# Substitutions in a nanobody designed against an SMC4 hinge domain

The target is the SMC hinge domain of structural maintenance of chromosomes protein 4 from Dictyostelium discoideum.

Target sequence: SGIHGRLGDLGAIDQKYDVAISTAAFSQMDNIIVETTAAAEACVELLRKENLGRATFMILENLEYQRQNLGPVQTPNNTPRLFDLIKMKDEKKYATAFFTAVGHTLVADTLDEATKIA

Starting nanobody, numbered sequentially along the chain: EVQLVESGGGLVQPGRSLTLSCAASGFTLSDEVMGWYRQAPGKQRELVALILVITGFYADSVKGRFTISRDNAKNSIYLQMNSLRPEDTALYYCAKIDIYNKSDDPDKRNYWGQGTQVTVSS

Predicted starting complex, target first:
């Protein structure tokens, strides 16, 4: 049907980074990944027509522009990107969605944010 | 061939709980939009709950009382119905929802089971 799954279910990260990933992308991990705009529109229309609430979608066909940005980058002190630590169920298919969520987040930055209270 | 078989209905008193089951065959349930509809006597079928992957969506009349879930290993979906009321009395149908069929009529757009009767009465 062109519906792939919740972003958080399509990849895994070492549990020592659970707080960091939650701090960086908590709401985006619940986004539903769909292949096409048509799939997203169909789901939105069904939910609207039936008055069933809302869901947020990431549309893979609209994220292909991110593919040019996936490659390795130099970071301060070779600090890893959170994106580089994700083991995806299908990297070729889902990398652009994960990059959209955390592609510009360094592990050190997320750990600093995670130690902050409120 | 797509087949959906509902079970778990029955006669229960108000305030009690029931769990409905729907076993699917002829397709892989994990890839599909699935839902539970109900039809009370003299009324049209209404969508009660819908599951998109893991996320359930509910009609206002059942929010907080009903929970839809799926078990992909058993190729099944479930509807946990708590705090049942007489107005929940209906024939409950499992549905595979063809989200790309543009018909406004769910009877023409969806694949249906035969239904399981839930009666809530004193």
């Amino acid at each position: 049907s062109g519906i792939h799954g919740r972003l958080g279910d399509l990849g895994a990260i070492d549990q020592k980074y659970d707080v960091a990933i939650s701090t960086a992308a908590f709401s985006q991990m619940d986004n539903i990944i769909v292949e096409t705009t048509a799939a997203a529109e169909a789901c939105v229309e069904l939910l609207r027509k039936e008055n069933l609430g809302r869901a947020t979608f990431m549309i893979l066909e609209n994220l292909e522009y991110q593919r040019q940005n996936l490659g390795p980058v130099q970071t301060p002190n070779n600090t890893p990107r959170l994106f580089d630590l994700i083991k995806m169920k299908d990297e070729k298919k889902y990398a652009t969605a994960f990059f959209t969520a955390v592609g510009h987040t360094l592990v050190a930055d997320t750990l600093d944010e995670a130690t902050k209270i409120a | 061939e797509v087949q959906l078989v509902e079970s778990g209905g029955g006669l229960v008193q108000p305030g009690r709980s029931l769990t409905l089951s729907c076993a699917a065959s002829g397709f892989t349930l994990s890839d599909e939009v699935m839902g539970w509809y109900r039809q009370a006597p003299g009324k049209q079928r209404e969508l009660v709950a819908l599951i998109l992957v893991i996320t359930g969506f509910y009609a206002d009349s059942v929010k907080g009382r009903f929970t839809i879930s799926r078990d992909n290993a058993k190729n099944s979906i479930y509807l946990q119905m708590n705090s049942l009321r007489p107005e929940d009395t209906a024939l409950y149908y499992c549905a595979k929802i063809d989200i790309y069929n543009k018909s406004d009529d769910p009877d023409k757009r969806n694949y249906w089971g035969q239904g399981t009767q839930v009666t809530v009465s004193s």

All structures and binding effects described here are computed rather than measured.

## 1. Y100→K

Y100→K, in CDR3, leaves predicted binding about the same, and the starting design remains the parent sequence. The tyrosine hydrogen-bonds to the backbone of target S1 and rests against target A38 and A39, whereas lysine finds no lasting partner. The aromatic ring therefore appears dispensable.

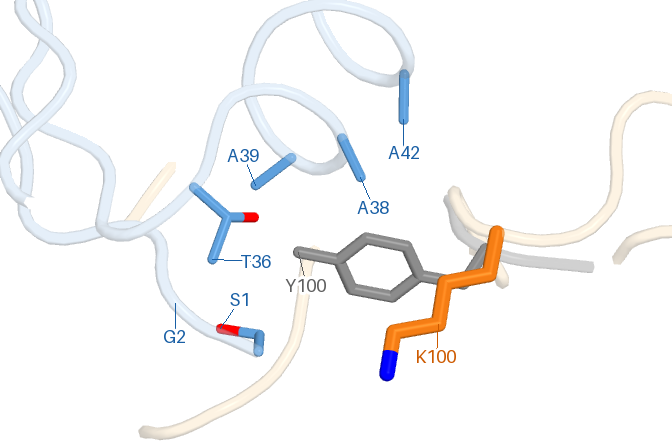
Y100→K near target S1, A38 and A39, with the old side chain gray, the new one orange and target residues blue. Throughout, dashed lines are the polar contacts of just the one model drawn; the text goes by what most predictions agree on, which may be fewer bonds.

## 2. V53→W and I99→Y

Combining V53→W in CDR2 with I99→Y in CDR3 gives a comparable predicted binder, and neither is kept. Tryptophan extends the valine's contact with target G5 to H4 and R6. Tyrosine keeps the isoleucine's contact with target A42, adds I3, A39 and C43, and hydrogen-bonds to the S1 backbone. Covering more of the target brings no net benefit here.

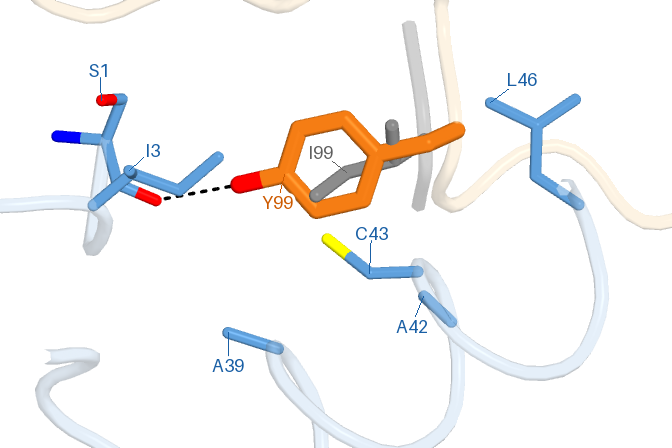
I99→Y beside target S1, I3, A39, A42 and C43.

## 3. L52→W and I99→M

The mutant carrying L52→W in CDR2 and I99→M in CDR3 is neither a better nor a poorer predicted binder, so the parent sequence stands. Tryptophan retains the leucine's hydrophobic partners, target I32, C43 and F57, and adds target L47. Methionine reaches beyond target A42 to I3, A39 and C43. This nonpolar surface seems to accept the pair without rewarding their extra reach.

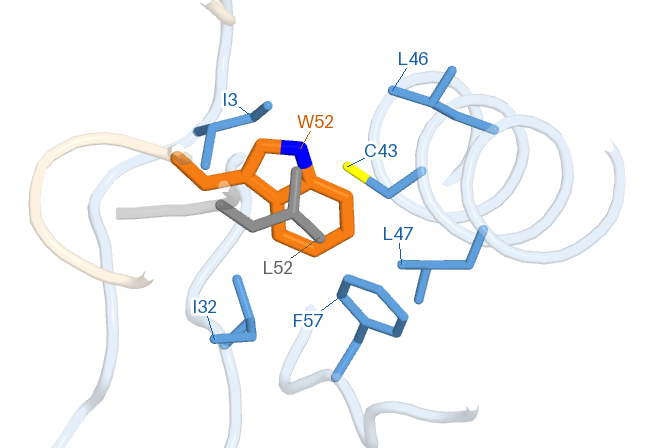
Binder L52→W among target I32, C43, L47 and F57.

## 4. F57→W

F57→W, in CDR2, yields a poorer predicted binder and is dropped. The phenylalanine lies against target L47, L52, R54 and A55; tryptophan gives up target L52 and R54 and gains I32. Binder L52 also parts from target C43 and F57. The larger ring may fit this site badly and displace the loop.

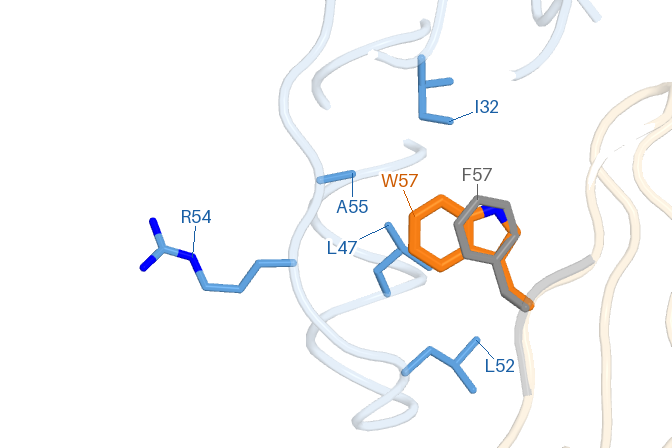
Binder F57→W near target I32, L47, L52 and A55, with the old binder laid onto the new pose.

## 5. Y58→F

With Y58→F in CDR2, predicted binding is essentially unchanged, and the substitution is not kept. Tyrosine only grazes target N51 and L52, and phenylalanine grazes the latter alone. The hydroxyl probably contributes little at this peripheral position.

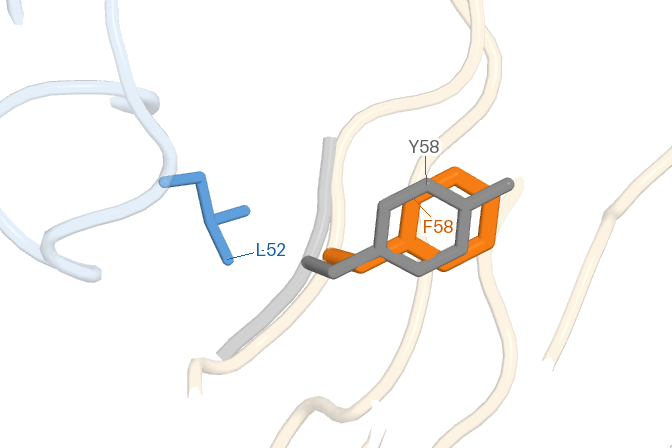
Y58→F beside target L52.

## 6. F57→Q

F57→Q produces a predicted binder on a par with the parent sequence, which is retained. Of the ring's partners, glutamine keeps only target L47, while binder Y37 gains a hydrogen bond to target E50. Binder L52 again leaves target C43 and F57, so that loss alone cannot explain the tryptophan result.

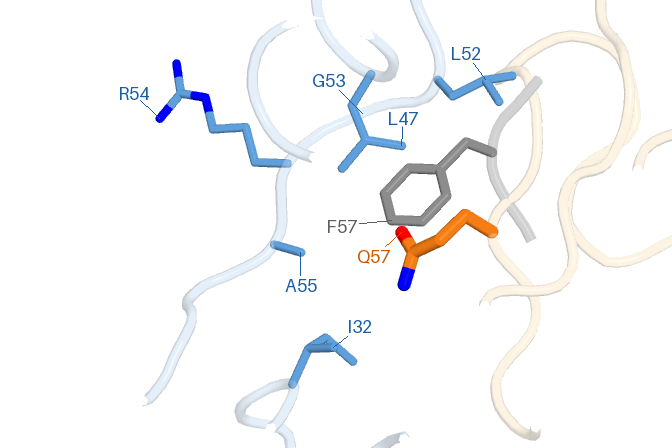
Binder F57→Q near target L47, L52, R54 and A55.

## 7. F57→N

F57→N also makes little difference to predicted binding and is set aside. Asparagine touches target L47 and exchanges the ring's other contacts for a hydrogen bond to the backbone of target L52. A polar bond to this loop may offset some lost hydrophobic contact.

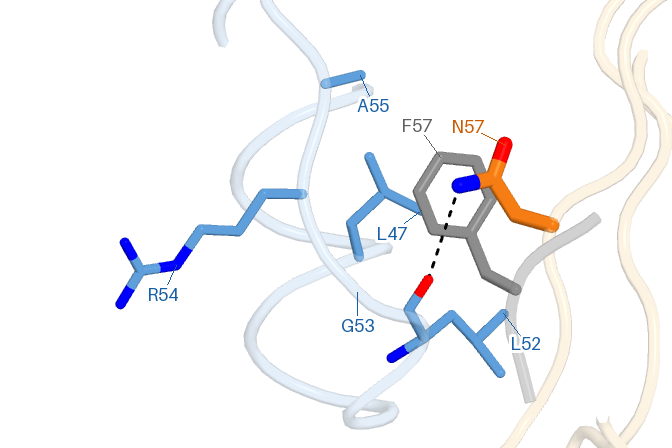
Binder F57→N beside target L47 and the loop from L52 to A55.

## 8. L50→I and F57→K

Together, the CDR2 substitutions L50→I and F57→K give a similar predicted binder, leaving the parent sequence in place. Isoleucine holds target L46 and L52 but loses the leucine's contact with target L47. Lysine, like the ring before it, lies along target L47 and L52, and it hydrogen-bonds to the backbone of target R54. Across its variants, binder position 57 seems to tolerate polarity more readily than added bulk.

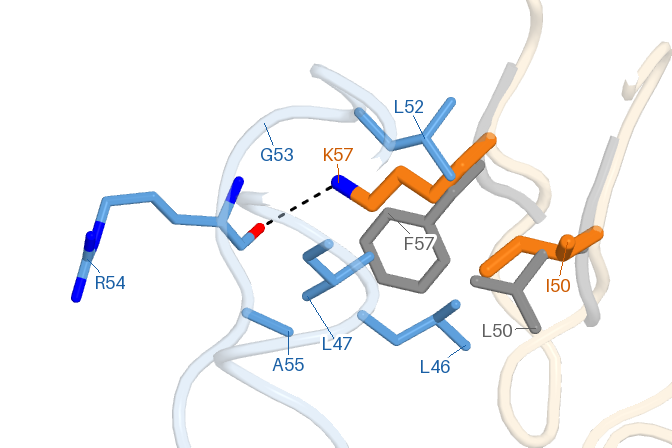
Binder L50→I and F57→K near target L46, L47, L52 and R54.

## 9. A59→Y

The A59→Y mutant, altered in CDR2, is a better predicted binder and becomes the parent sequence. Both alanine and tyrosine merely brush target L52, so direct contact does not explain the gain. Elsewhere, binder D31 forms a main-chain hydrogen bond with target S1, and binder Y37 bonds to target E50. Each of these bonds also appears in mutants that do not improve, leaving the cause uncertain.

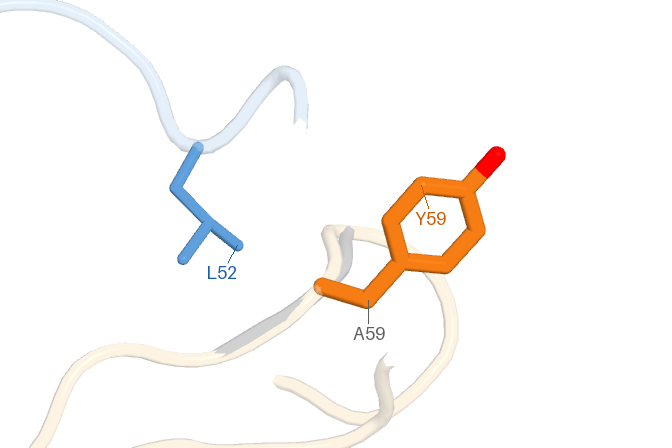
A59→Y beside target L52, with the old binder laid onto the new pose.

## 10. V53→G and I54→E

Introducing V53→G and I54→E into CDR2 makes a better predicted binder, and both are carried forward with Y59. Beforehand, valine makes main-chain hydrogen bonds with target I3 and H4, while isoleucine bonds likewise with H4 and contacts target D9, L10 and K89. Afterward, glycine only skims target I3 and G5, and glutamate skims target D9.

Meanwhile, binder L50 regains target L47, and binder L52 regains target C43 and F57, although binder Y37 loses target E50. Releasing the loop from the target's strand may let the leucines settle onto the hydrophobic surface. Neither substitution can be credited separately.

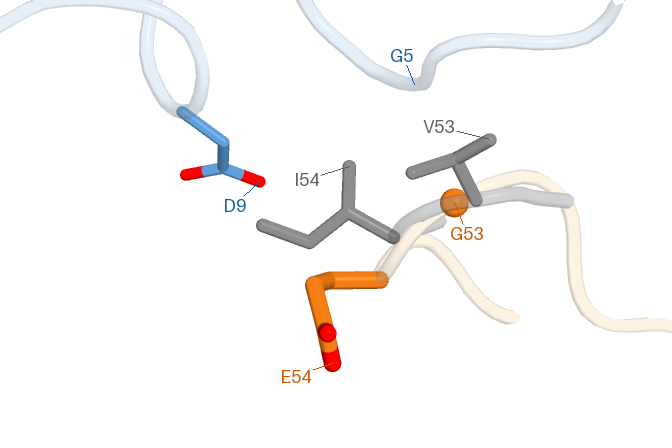
V53→G and I54→E near target G5 and D9, with the old binder laid onto the new pose.

## 11. Y59→A and S103→E

The reversion Y59→A, paired with S103→E in CDR3, leaves predicted binding about level, and neither is adopted. Alanine loses the tyrosine's faint contacts with target E50 and N51, and neither serine nor glutamate at binder position 103 engages the target steadily. Given the earlier gain from tyrosine, either it matters less in this parent sequence or the glutamate compensates for its removal.

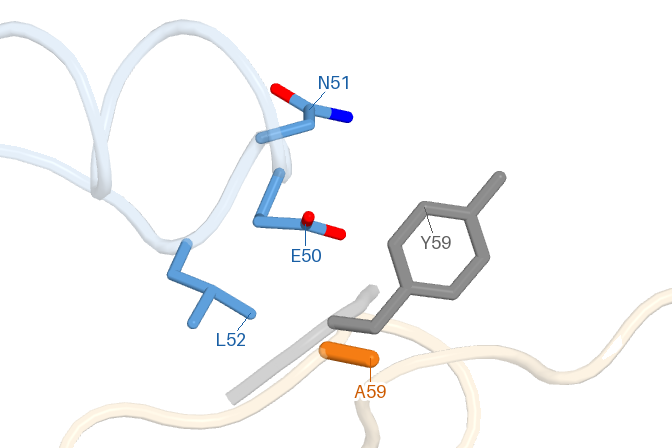
Y59→A beside target E50, N51 and L52.

## 12. S103→E and K108→D

A poorer predicted binder results from S103→E with K108→D, and this CDR3 pair is discarded. Neither position has a stable target contact before or after, so local contacts offer no explanation. The added negative charge might alter the loop or its approach to the target: binder D31 loses its bond to target S1, and binder E54 moves close to both the like-charged target D9 and target K89, with which it forms a salt bridge.

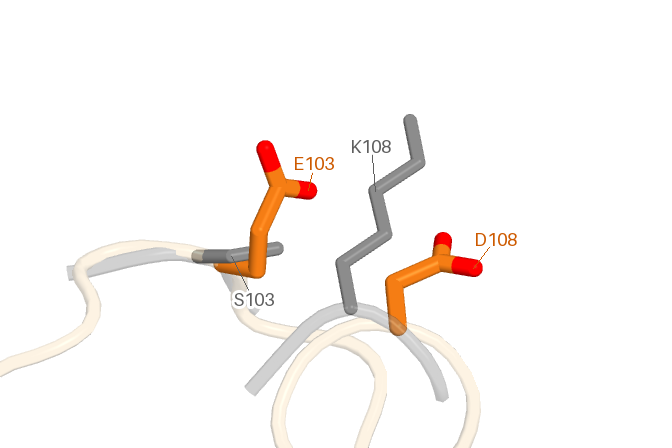
S103→E and K108→D, with no target residue close enough to be drawn.

## 13. Y59→V

Y59→V makes the nanobody a poorer predicted binder, so tyrosine stays. Valine remains near target L52 but lacks the light contacts with target E50 and N51. Binder L50 also loses target L47, and binder L52 loses target I3 and F57. Since alanine is tolerated alongside S103→E, the cost may come from valine's branching next to the backbone as much as from the missing ring.

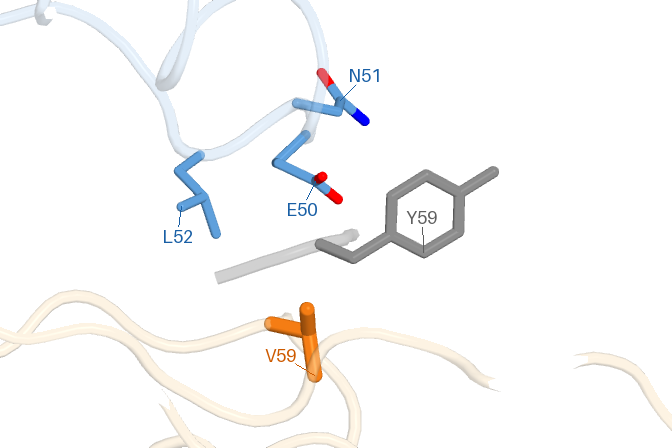
Y59→V beside target E50, N51 and L52.

## 14. Y100→L

With Y100→L in CDR3, the mutant is a slightly better predicted binder and becomes the parent sequence. Leucine gives up the tyrosine's contact and hydrogen bond with target S1 but stays against target A38 and A39. A compact nonpolar side chain plausibly suits these helical alanines. The small gain, like the earlier tolerance of lysine, suggests a modest role for this position.

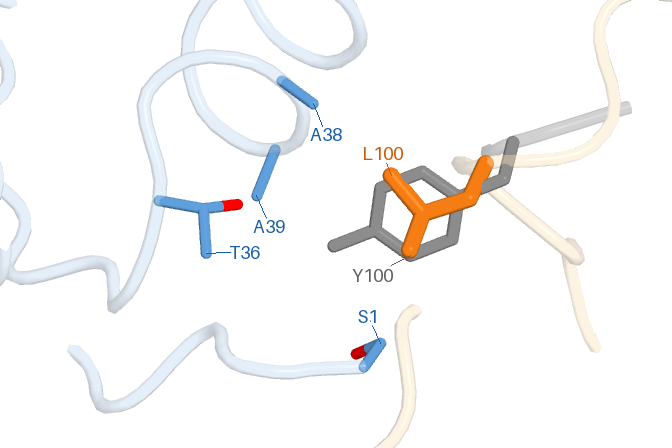
Y100→L near target S1, T36, A38 and A39.

## 15. I99→L

I99→L, in CDR3, gives a far poorer predicted binder and is not retained. In this parent sequence, isoleucine sits against A42, C43 and L46 of the target helix. Leucine loses target C43, and neighboring binder L100 loses target A38. The isomers are similarly hydrophobic, which points to shape as the cause. Tyrosine and methionine, tolerated in double mutants of the starting design, both reach target C43, so isoleucine may not be the only fit.

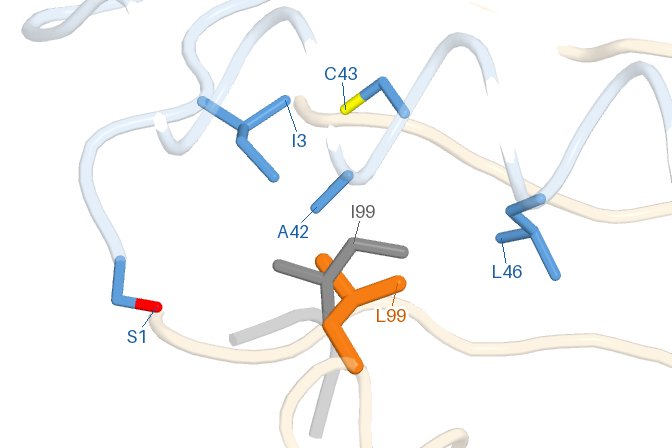
I99→L against target A42, C43 and L46.

## 16. D104→W and R109→D

The CDR3 mutant with D104→W and R109→D is a poorer predicted binder, and the parent sequence is kept. Position 104 trades a marginal contact with target K49 for a firmer one with target L46, while position 109 loses its slight contact with that leucine. Binder L50 separates from target L47, and binder L52 from target C43 and F57. The pair may disturb the central hydrophobic fit, though their separate effects are unknown.

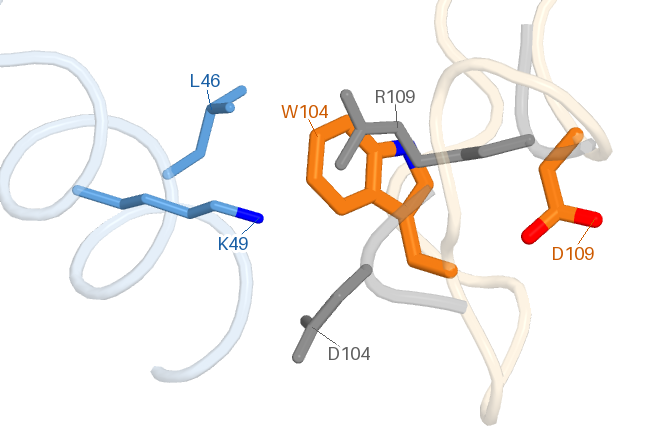
D104→W and R109→D near target L46 and K49, with the old binder laid onto the new pose.

## Final design and target preferences

The best design carries V53→G, I54→E, A59→Y and Y100→L. It is a far better predicted binder than the starting nanobody, and its interface is modelled with confidence.

Final sequence: EVQLVESGGGLVQPGRSLTLSCAASGFTLSDEVMGWYRQAPGKQRELVALILGETGFYYDSVKGRFTISRDNAKNSIYLQMNSLRPEDTALYYCAKIDILNKSDDPDKRNYWGQGTQVTVSS

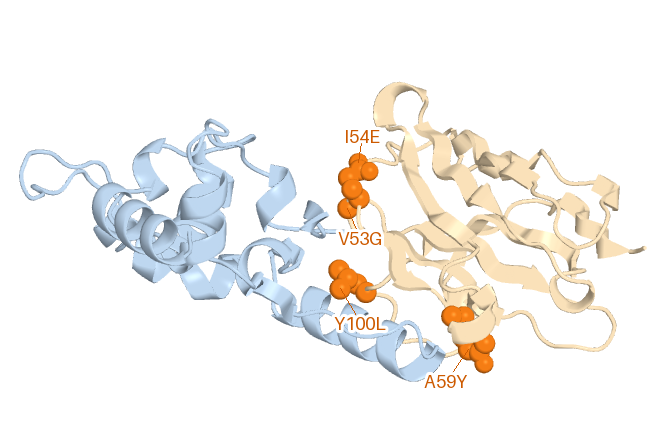
The final complex, with the target pale blue, the binder pale orange and side chains that differ from the start as orange spheres.

The predictions favor a mainly hydrophobic interface of medium-sized aliphatic side chains. Binder L47, L50 and I97 together cover target L46, L47 and L52, while binder L52 meets target I3, C43 and F57. Along the target helix, isoleucine is strongly preferred to leucine at binder position 99, and leucine slightly to tyrosine at 100. Binder D31 adds a backbone hydrogen bond to target S1.

In CDR2, the predictions favor glycine and glutamate as a pair at 53 and 54 and, less conclusively, tyrosine at 59 beside target N51. Position 57 accepts phenylalanine or a slimmer polar residue. The changes to avoid are tryptophan at 57, valine at 59, leucine at 99, and the pairs S103→E with K108→D and D104→W with R109→D. Overall, predicted binding appears to depend more on how the nonpolar side chains fit than on how much of the target they touch.